# Mutating an antibody Fv against a Rhabditida I-set domain

The target was an immunoglobulin I-set domain protein from Rhabditida.

Target sequence: MTFSEVPLLVLDFDKPLAGEYKAVFYSSDGENSATFNVTTGNAPDFHDKPHIVQRDNGNVIVIKVRAKSHLEMKAEWFKDDKPVKYSDRIKSVVKKDDKDKDGFQFLLEIYGPQKEDEAKYKCVVKNAEGQNQQSLNLVFD

Starting Fv, each chain numbered sequentially: VH: QVQLVQSGAEVKKPGASVKVSCKASGYTKDLIFTHWVRQAPGQGLEWMGRILLKGGGTKYAPRLQDRVTMTRDTSTSTVYMELSSLRSEDTAVYYCASTSDVLMYWGQGTTVTVSS VL: DVVMTQSPLSLPVTLGQPASISCKSSQSLLDDYVKNNLNWFQQRPGQSPRRLIYQVSNRLPGVPDRFSGSGSGTDFTLKISRVEAEDVGVYYCLQELEFPDLFGQGTRLEIK

This is the structural model for those sequences.
């Protein structure tokens, strides 16, 4: 039995799609199949709770989330379940985490904090295989 | 909405200091930062530093941090930039620029000439 | 230190034709950080600078829609779809102040 060309199905995976898959090949000699395993990397891993850091005597508030992944990560911030509106006053910053090889710190910097900045903040961190999130409430008393 | 008016032109000798003022008028309560940017004759823009208007926290360009000081007077809505140990290469137009979220307002510029 | 490099430094353009200005960062940054912090400024002859674009692609109020910004990573572009006489001036990119805070060298746009 000779196969001159065999198409391979390539799937775009996320975490729920990991598992055992069967590819079925068709030729003039009939049907054949191959079994393969797909494994995905995990969603970003939070190994610490979120922190609030103050700078400049409390005139800069930083919300810090630490995550790690062997895959490239991206973060998005939410305030009371709405996307944060970034500006010169409200900035999203990413730093490599000294404590972890594949770790990054995801920071939301709030300059000149105001009463209206009190809210529930959520950081959603995504990689190619999934996402994870952490939340905290910011209160100024 | 907001106007920034800077102090007048200055002529200085090498080794002296200069202090340029930047007064904001209009609806100034939403201003967050004031930046200072200079431009030598025929040259591009050089960021010098900024001051966070609430609290007065500063950040300076590394090349200038030993010679520049920025302060503010909240009662007059005025920011000051002082540059010490002047050299001829400090001859430039000095601009202040204040931000409110994404909006940015620029002063008219202050010419500082350093010559012997 | 991060250096912002613009090209071209001089850009003569025929009135009504498109123009494109490149800005390249010497240091690779994560997309979210760079997208949040890249600005474009215009300085017309004899005037103070003004911000045109913030956060890579967002126009300030009053900036004509013929101006657009794009890019990611280390490479950013300002485009003018049809150059008008009032577009003459020098254009600067600026990365956010938490990295070296440097303007690009400037691109002088002129009508040929």
């Amino acid at each position: 039995m000779t196969f001159s060309e065999v198409p391979l199905l390539v799937l775009d995976f996320d975490k729920p799609l990991a598992g055992e898959y069967k590819a079925v090949f068709y030729s003039s000699d009939g049907e054949n199949s191959a079994t393969f395993n797909v494994t995905t990397g995990n969603a970003p891993d939070f190994h610490d709770k979120p922190h609030i850091v103050q700078r400049d005597n409390g005139n800069v508030i930083v919300i810090k989330v630490r995550a790690k992944s062997h895959l490239e990560m991206k973060a998005e911030w939410f305030k009371d379940d709405k996307p944060v509106k970034y500006s010169d006053r409200i900035k999203s910053v990413v730093k490599k985490d000294d404590k972890d090889k594949d770790g990054f710190q995801f920071l939301l910097e709030i300059y000149g904090p105001q009463k209206e900045d009190e809210a529930k903040y959520k950081c959603v961190v995504k990689n190619a295989e999934g996402q994870n999130q952490q939340s905290l409430n910011l209160v100024f008393d | 909405q907001v106007q920034l008016v800077q102090s007048g032109a200055e002529v200085k000798k090498p080794g002296a200091s200069v202090k340029v003022s930047c007064k904001a008028s209009g609806y100034t309560k939403d201003l967050i930062f004031t930046h200072w940017v200079r431009q030598a004759p025929g040259q591009g823009l050089e960021w010098m530093g900024r001051i966070l208007l609430k609290g007065g926290g500063t950040k300076y360009a590394p090349r200038l941090q030993d010679r520049v000081t920025m302060t503010r007077d909240t009662s007059t809505s005025t920011v000051y930039m002082e540059l010490s140990s002047l050299r001829s290469e400090d001859t430039a137009v000095y601009y202040c620029a204040s931000t409110s979220d994404v909006l940015m307002y620029w002063g008219q510029g202050t010419t500082v000439t350093v010559s012997s | 230190d991060v250096v912002m490099t613009q090209s071209p430094l001089s850009l003569p353009v025929t009135l009504g034709q498109p123009a494109s200005i490149s800005c390249k960062s010497s240091q690779s940054l994560l997309d979210d950080y760079v997208k949040n912090n890249l600005n474009w400024f215009q300085q017309r002859p004899g005037q103070s600078p003004r911000r045109l674009i913030y956060q890579v692609s967002n126009r300030l109020p009053g900036v004509p829609d013929r101006f657009s910004g794009s890019g990611s990573g280390t490479d950013f572009t300002l485009k003018i779809s049809r150059v008008e006489a009032e577009d003459v001036g020098v254009y600067y990119c600026l990365q956010e102040l938490e990295f070296p805070d440097l303007f690009g060298q400037g691109t002088r746009l002129e009508i040929k």

Nothing was measured at the bench: every structure and outcome here was a computed prediction.

## Step 1: VL Lys35→Glu

VL Lys35, in CDR-L1, had no stable target contact. The mutation was predicted to be an improvement, and the variant became the template, the best design so far. Glu35 made a backbone-to-backbone hydrogen bond with target Ser92 and packed against target Val94. VL Tyr33 gained a similar bond to Val94, and VL Asp32 reached target Lys95. Removing the lysine may have let the loop settle along this target strand.

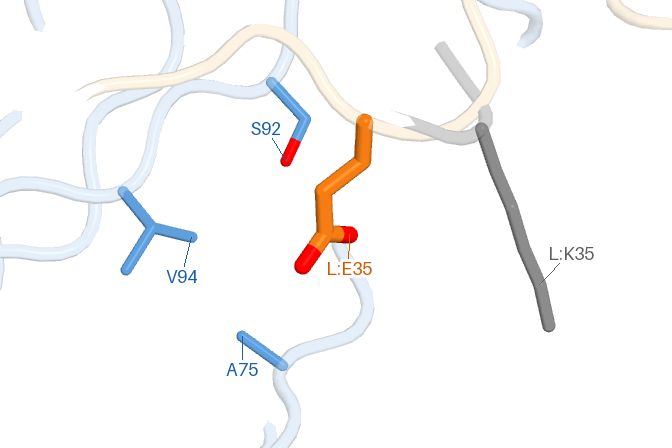
VL Lys35→Glu beside target Ser92 and Val94, with the old side chain gray, the new one orange and target residues blue. The close-ups each come from a single predicted structure, whose polar contacts are dashed; the text follows the consensus of the predictions, so the two can differ.

## Step 2: VH Leu52→Ser

VH Leu52, in CDR-H2, rested against target Asn59 and Tyr111. In the prediction, the serine variant looked like a far worse binder than the template. No reliable pose emerged. Serine was probably too small and polar to replace leucine against the aromatic ring.

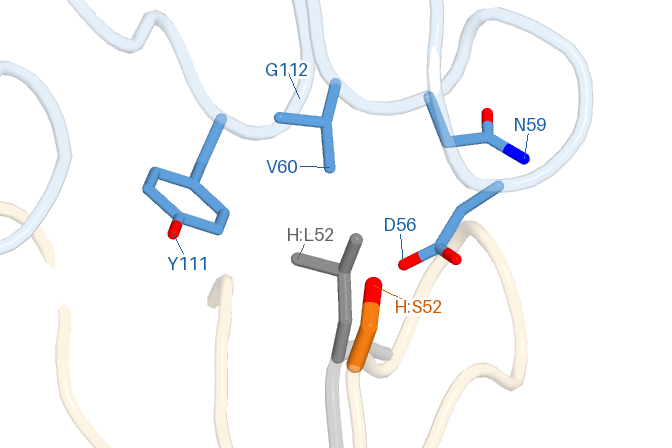
VH Leu52→Ser overlaid on the template's pose, near target Asn59 and Tyr111.

## Step 3: VH Asp101→Leu / VL Leu30→Tyr

VH Asp101, in CDR-H3, hydrogen-bonded to target Ser87, paired backbones with target Asp88 and formed a salt bridge with target Arg89. VL Leu30, in CDR-L1, grazed target Lys96. The variant showed much poorer predicted binding, and its placement was uncertain. Losing the salt bridge was a plausible cause, though neither mutation was tried alone.

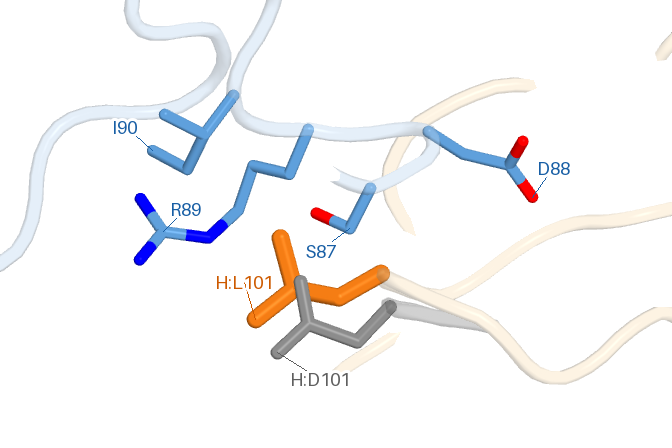
VH Asp101→Leu overlaid on the template's pose, near target Ser87, Asp88 and Arg89.

## Step 4: VH Gly57→Arg

VH Gly57, in CDR-H2, just reached target Asp56. Arginine was predicted to be a large setback. There was no dependable pose to explain why, but added bulk or lost glycine flexibility may have outweighed any attraction to the aspartate.

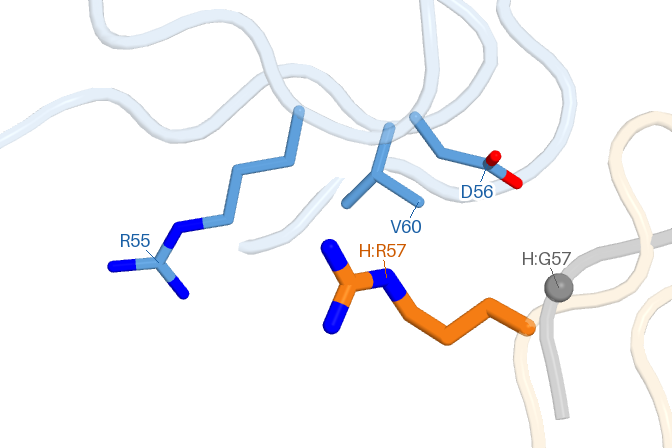
VH Gly57→Arg near target Arg55, Asp56 and Val60.

## Step 5: VH Val102→Asn

VH Val102, in CDR-H3, brushed target Ser87 and Asp88. As modelled, the variant looked like a much weaker binder than the template. Asn102 packed against Ser87, but neighbouring VH Asp101 lost both hydrogen bonds and its salt bridge. A polar amide here may have disturbed the loop shape that supported them.

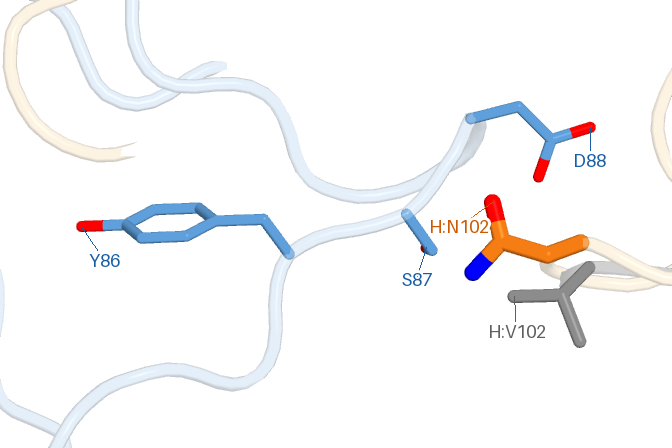
VH Val102→Asn near target Tyr86, Ser87 and Asp88.

## Step 6: VH Ile32→Leu / VH Arg50→Met

VH Ile32, in CDR-H1, lay against target Arg89, while VH Arg50, in CDR-H2, skimmed target Tyr111. The variant showed far poorer computed binding and could not be placed reliably. The changed branching, the lost charge or both could have been responsible.

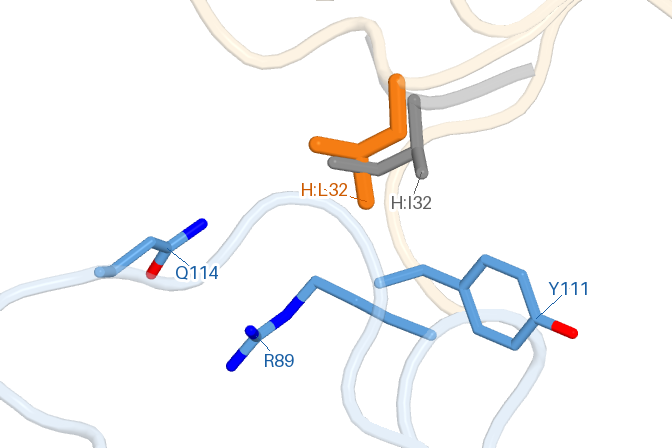
VH Ile32→Leu overlaid on the template's pose, near target Arg89 and Tyr111.

## Step 7: VH Gly55→Asn

VH Gly55, in CDR-H2, had marginal contact with target Asn59. The prediction made asparagine a likely major setback. No trustworthy pose remained, perhaps because the loop needed glycine's small size or backbone freedom.

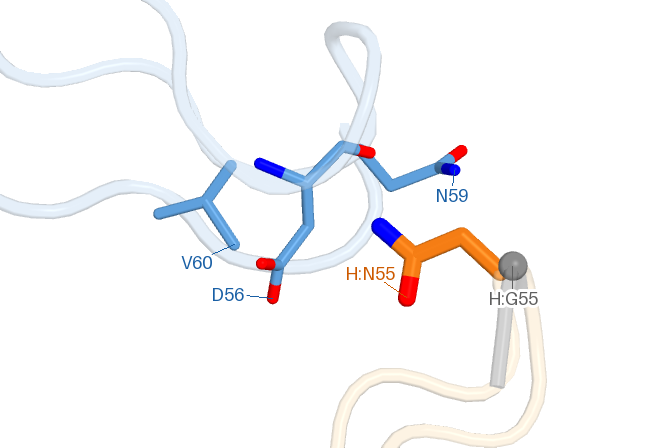
VH Gly55→Asn overlaid on the template's pose, near target Asp56 and Asn59.

## Step 8: VL Asp32→Thr

VL Asp32, in CDR-L1, packed against target Lys95. The threonine variant looked like a better binder in the prediction and became the template. Thr32 kept that contact, and VH Asp101 regained packing against target Ser87 that it had lost in step 1. A negative charge beside Lys95 was apparently unnecessary, but the contacts did not clearly explain the gain.

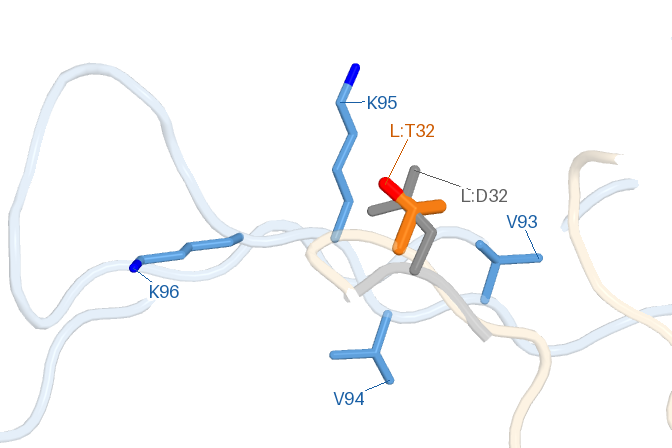
VL Asp32→Thr near target Val94, Lys95 and Lys96.

## Step 9: VL Leu29→Phe

VL Leu29, in CDR-L1, made no lasting target contact. The variant showed essentially unchanged predicted binding and was not kept. Phe29 reached target Lys96 and Phe104, while VH Asp101 lost its packing against target Ser87. These changes may have offset each other.

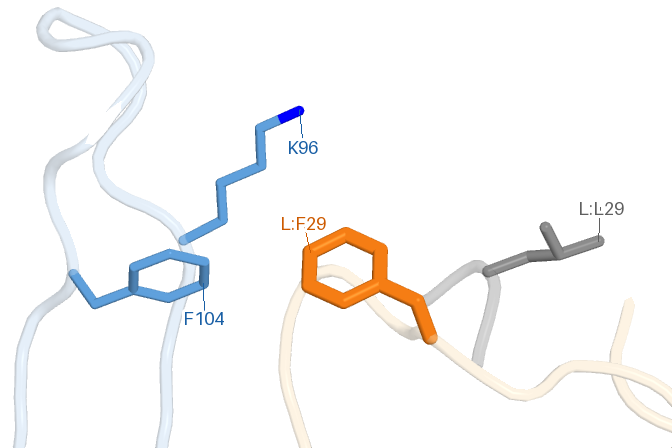
VL Leu29→Phe near target Lys96 and Phe104.

## Step 10: VH Lys54→Arg / VL Asp101→Pro

VH Lys54, in CDR-H2, lightly touched target Asn59 and Pro113; VL Asp101, in CDR-L3, had no consistent contact. The pair was predicted to be an improvement, and both entered the template.

Arg54 hydrogen-bonded to Asn59 and the Pro113 backbone, packing against both and target Gly112, while Pro101 also lacked stable contact. VL Val34 now met target Lys91, VL Glu96 lost its salt bridge to that lysine, and VL Glu98 no longer sat near the like-charged target Glu109. Arginine's broad, donor-rich tip plausibly suited this polar patch, but neither mutation could be credited alone.

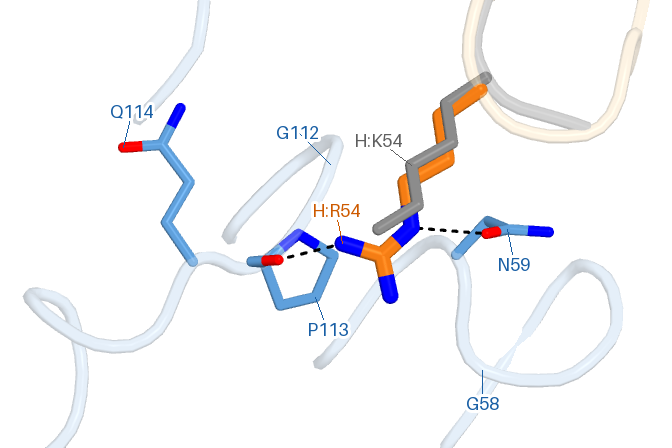
VH Lys54→Arg near target Asn59, Gly112 and Pro113.

## Step 11: VH Gly55→Pro / VL Tyr33→Ile

VH Gly55 grazed target Asn59, and VL Tyr33, in CDR-L1, held target Val94 through packing and a backbone hydrogen bond. The modelled variant looked like a far worse binder than the template. Its pose was unresolved. Step 7 suggested that losing the glycine could suffice, leaving the isoleucine's effect unknown.

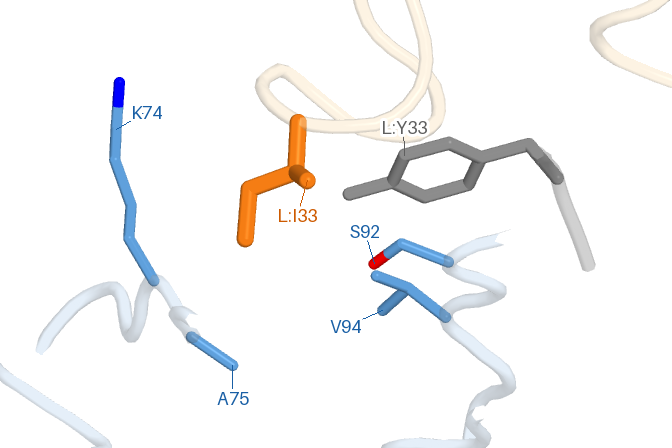
VL Tyr33→Ile overlaid on the template's pose, near target Ser92 and Val94.

## Step 12: VL Tyr54→Phe

VL Tyr54, in the framework, brushed target Tyr86. The variant showed about the same computed binding, so the template stayed. Phe54 made the same faint contact, suggesting that the hydroxyl contributed little.

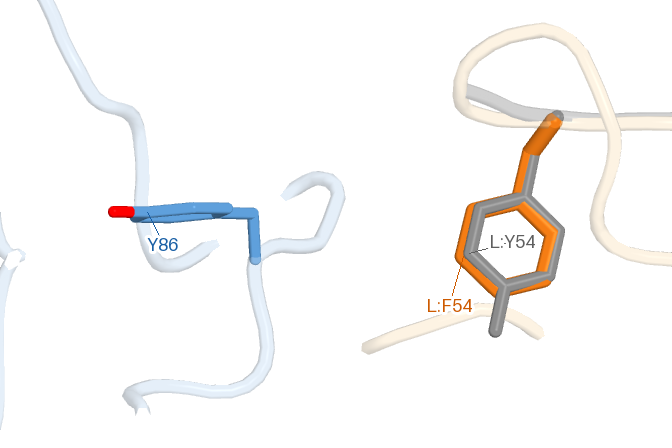
VL Tyr54→Phe near target Tyr86.

## Step 13: VH Ile32→Pro / VH Leu52→Ile

VH Ile32 packed against target Arg89, and VH Leu52 against target Asn59 and Tyr111. By prediction, the pair was likely a large setback. Pro32 still met Arg89, but Ile52 lost Tyr111, and VH Arg54 lost its hydrogen bond to Asn59 and its contact with target Gly112. Branching nearer the backbone may have shifted CDR-H2, though the proline could also have contributed.

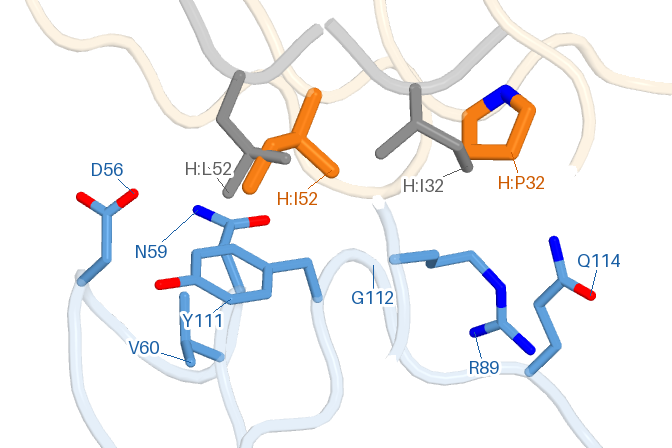
VH Ile32→Pro / VH Leu52→Ile near target Asn59, Arg89 and Tyr111.

## Step 14: VL Glu35→Thr

VL Glu35 hydrogen-bonded to target Ser92 and lay against target Val94. The variant looked like neither a better nor a worse predicted binder and was set aside. Thr35 kept the backbone pairing and engaged Ser92 more closely, but left Val94. VL Gln55 met target Tyr86, while VH Leu52 lost target Asn59. The shared backbone bond probably mattered more than glutamate's charge.

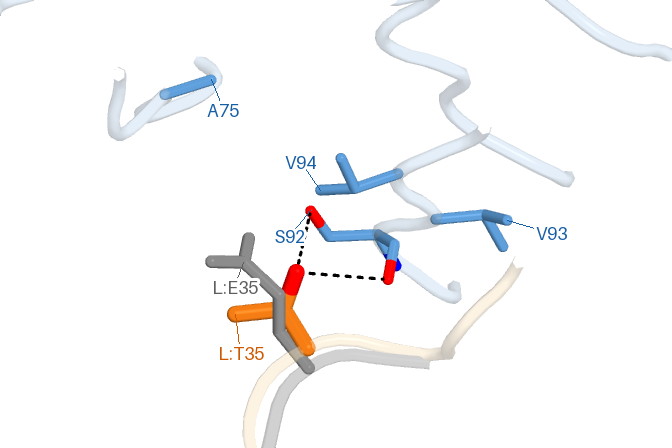
VL Glu35→Thr near target Ser92 and Val94.

## Step 15: VL Val34→Gln

VL Val34, in CDR-L1, rested against target Lys91. The variant showed much poorer predicted binding, with no credible pose. Valine favors an extended backbone, so the longer, polar glutamine may have unsettled the strand pairing on either side.

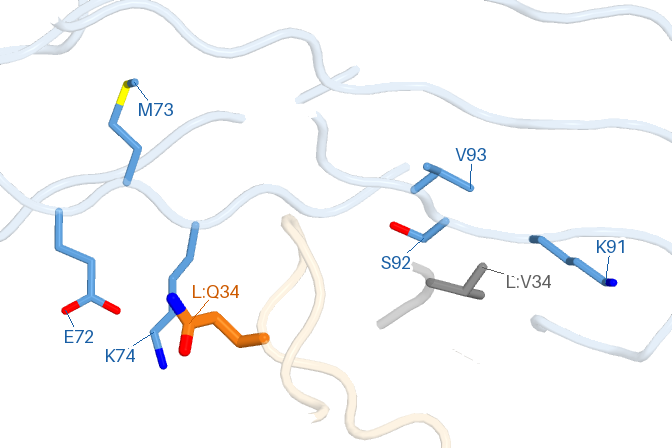
VL Val34→Gln overlaid on the template's pose, near target Lys91 and Ser92.

## Step 16: VH Val102→Leu

VH Val102 now packed against target Ser87. Leucine was predicted to be a wash and was not carried forward. It made no stable target contact, while VL Gln55 gained one with target Tyr86. Taken with step 5, this suggested that nonpolar character mattered more here than direct contact.

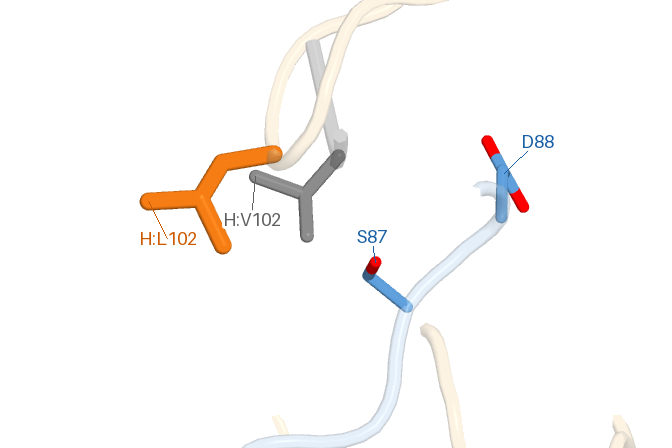
VH Val102→Leu near target Ser87 and Asp88.

## Step 17: VH Ser100→Asn / VL Tyr33→Gln

VH Ser100, in CDR-H3, skimmed target Asp88, and VL Tyr33 packed and paired backbones with target Val94. As computed, the variant looked like a far weaker binder than the template. It could not be positioned with confidence. Lost aromatic packing or crowding in CDR-H3 might have been the cause, but the two were not separated.

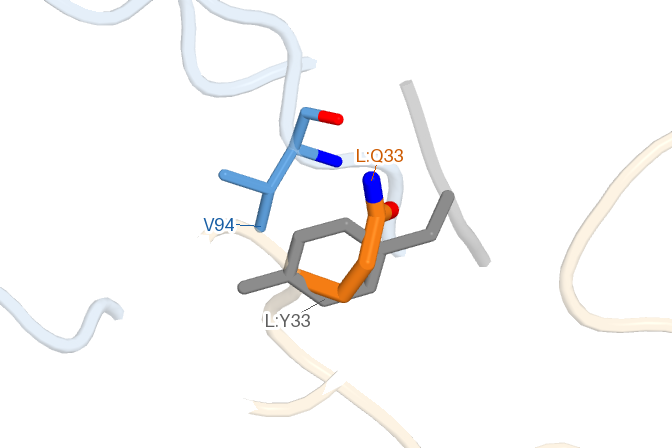
VL Tyr33→Gln overlaid on the template's pose, near target Val94.

## The final design

The best design was the template from step 10, carrying VH Lys54→Arg / VL Asp32→Thr / VL Lys35→Glu / VL Asp101→Pro. It was predicted to bind far better than the starting Fv, with a confidently modelled interface.

Final sequence: VH: QVQLVQSGAEVKKPGASVKVSCKASGYTKDLIFTHWVRQAPGQGLEWMGRILLRGGGTKYAPRLQDRVTMTRDTSTSTVYMELSSLRSEDTAVYYCASTSDVLMYWGQGTTVTVSS VL: DVVMTQSPLSLPVTLGQPASISCKSSQSLLDTYVENNLNWFQQRPGQSPRRLIYQVSNRLPGVPDRFSGSGSGTDFTLKISRVEAEDVGVYYCLQELEFPPLFGQGTRLEIK

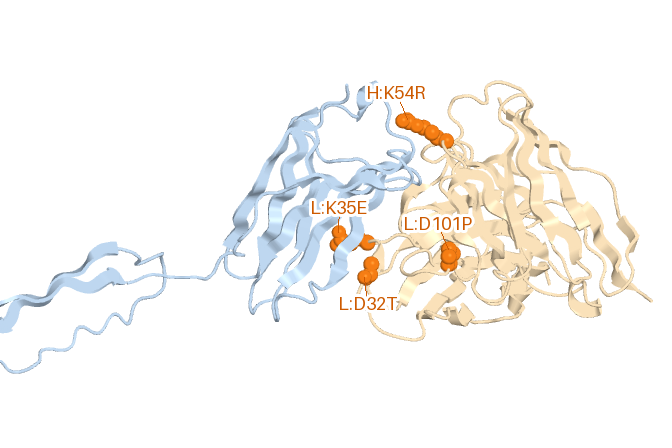
The final complex, with the target pale blue, the binder pale orange and side chains that differ from the start as orange spheres.

## What this target wanted

The predictions favored CDR-L1 lying along a target strand, with VL Asp31, Tyr33 and Glu35 bonded backbone to backbone with target Lys96, Val94 and Ser92, respectively. They preferred threonine to aspartate at VL 32 and valine to glutamine at VL 34, and accepted glutamate or threonine in place of lysine at VL 35.

At the target's Ser87–Arg89 loop, the favored design paired opposite charges: VH Asp101 with target Arg89, and VL Arg51 with target Asp88. VH Ile32 and Thr99 added packing, and VH 102 did best with nonpolar valine or leucine. Target Tyr111 was met by hydrophobic VH Phe33 and Leu52, while VH Arg54 hydrogen-bonded to target Asn59 and the Pro113 backbone.

The predictions argued against replacing VH Gly55 or Gly57, and against polar side chains at VH 52, VH 102 or VL 34. Mutations at VH 32, VH 101 and VL 33 also fared poorly, but were tried only in pairs. Faint contact did not make a position safe to change, and added contact did not guarantee better predicted binding.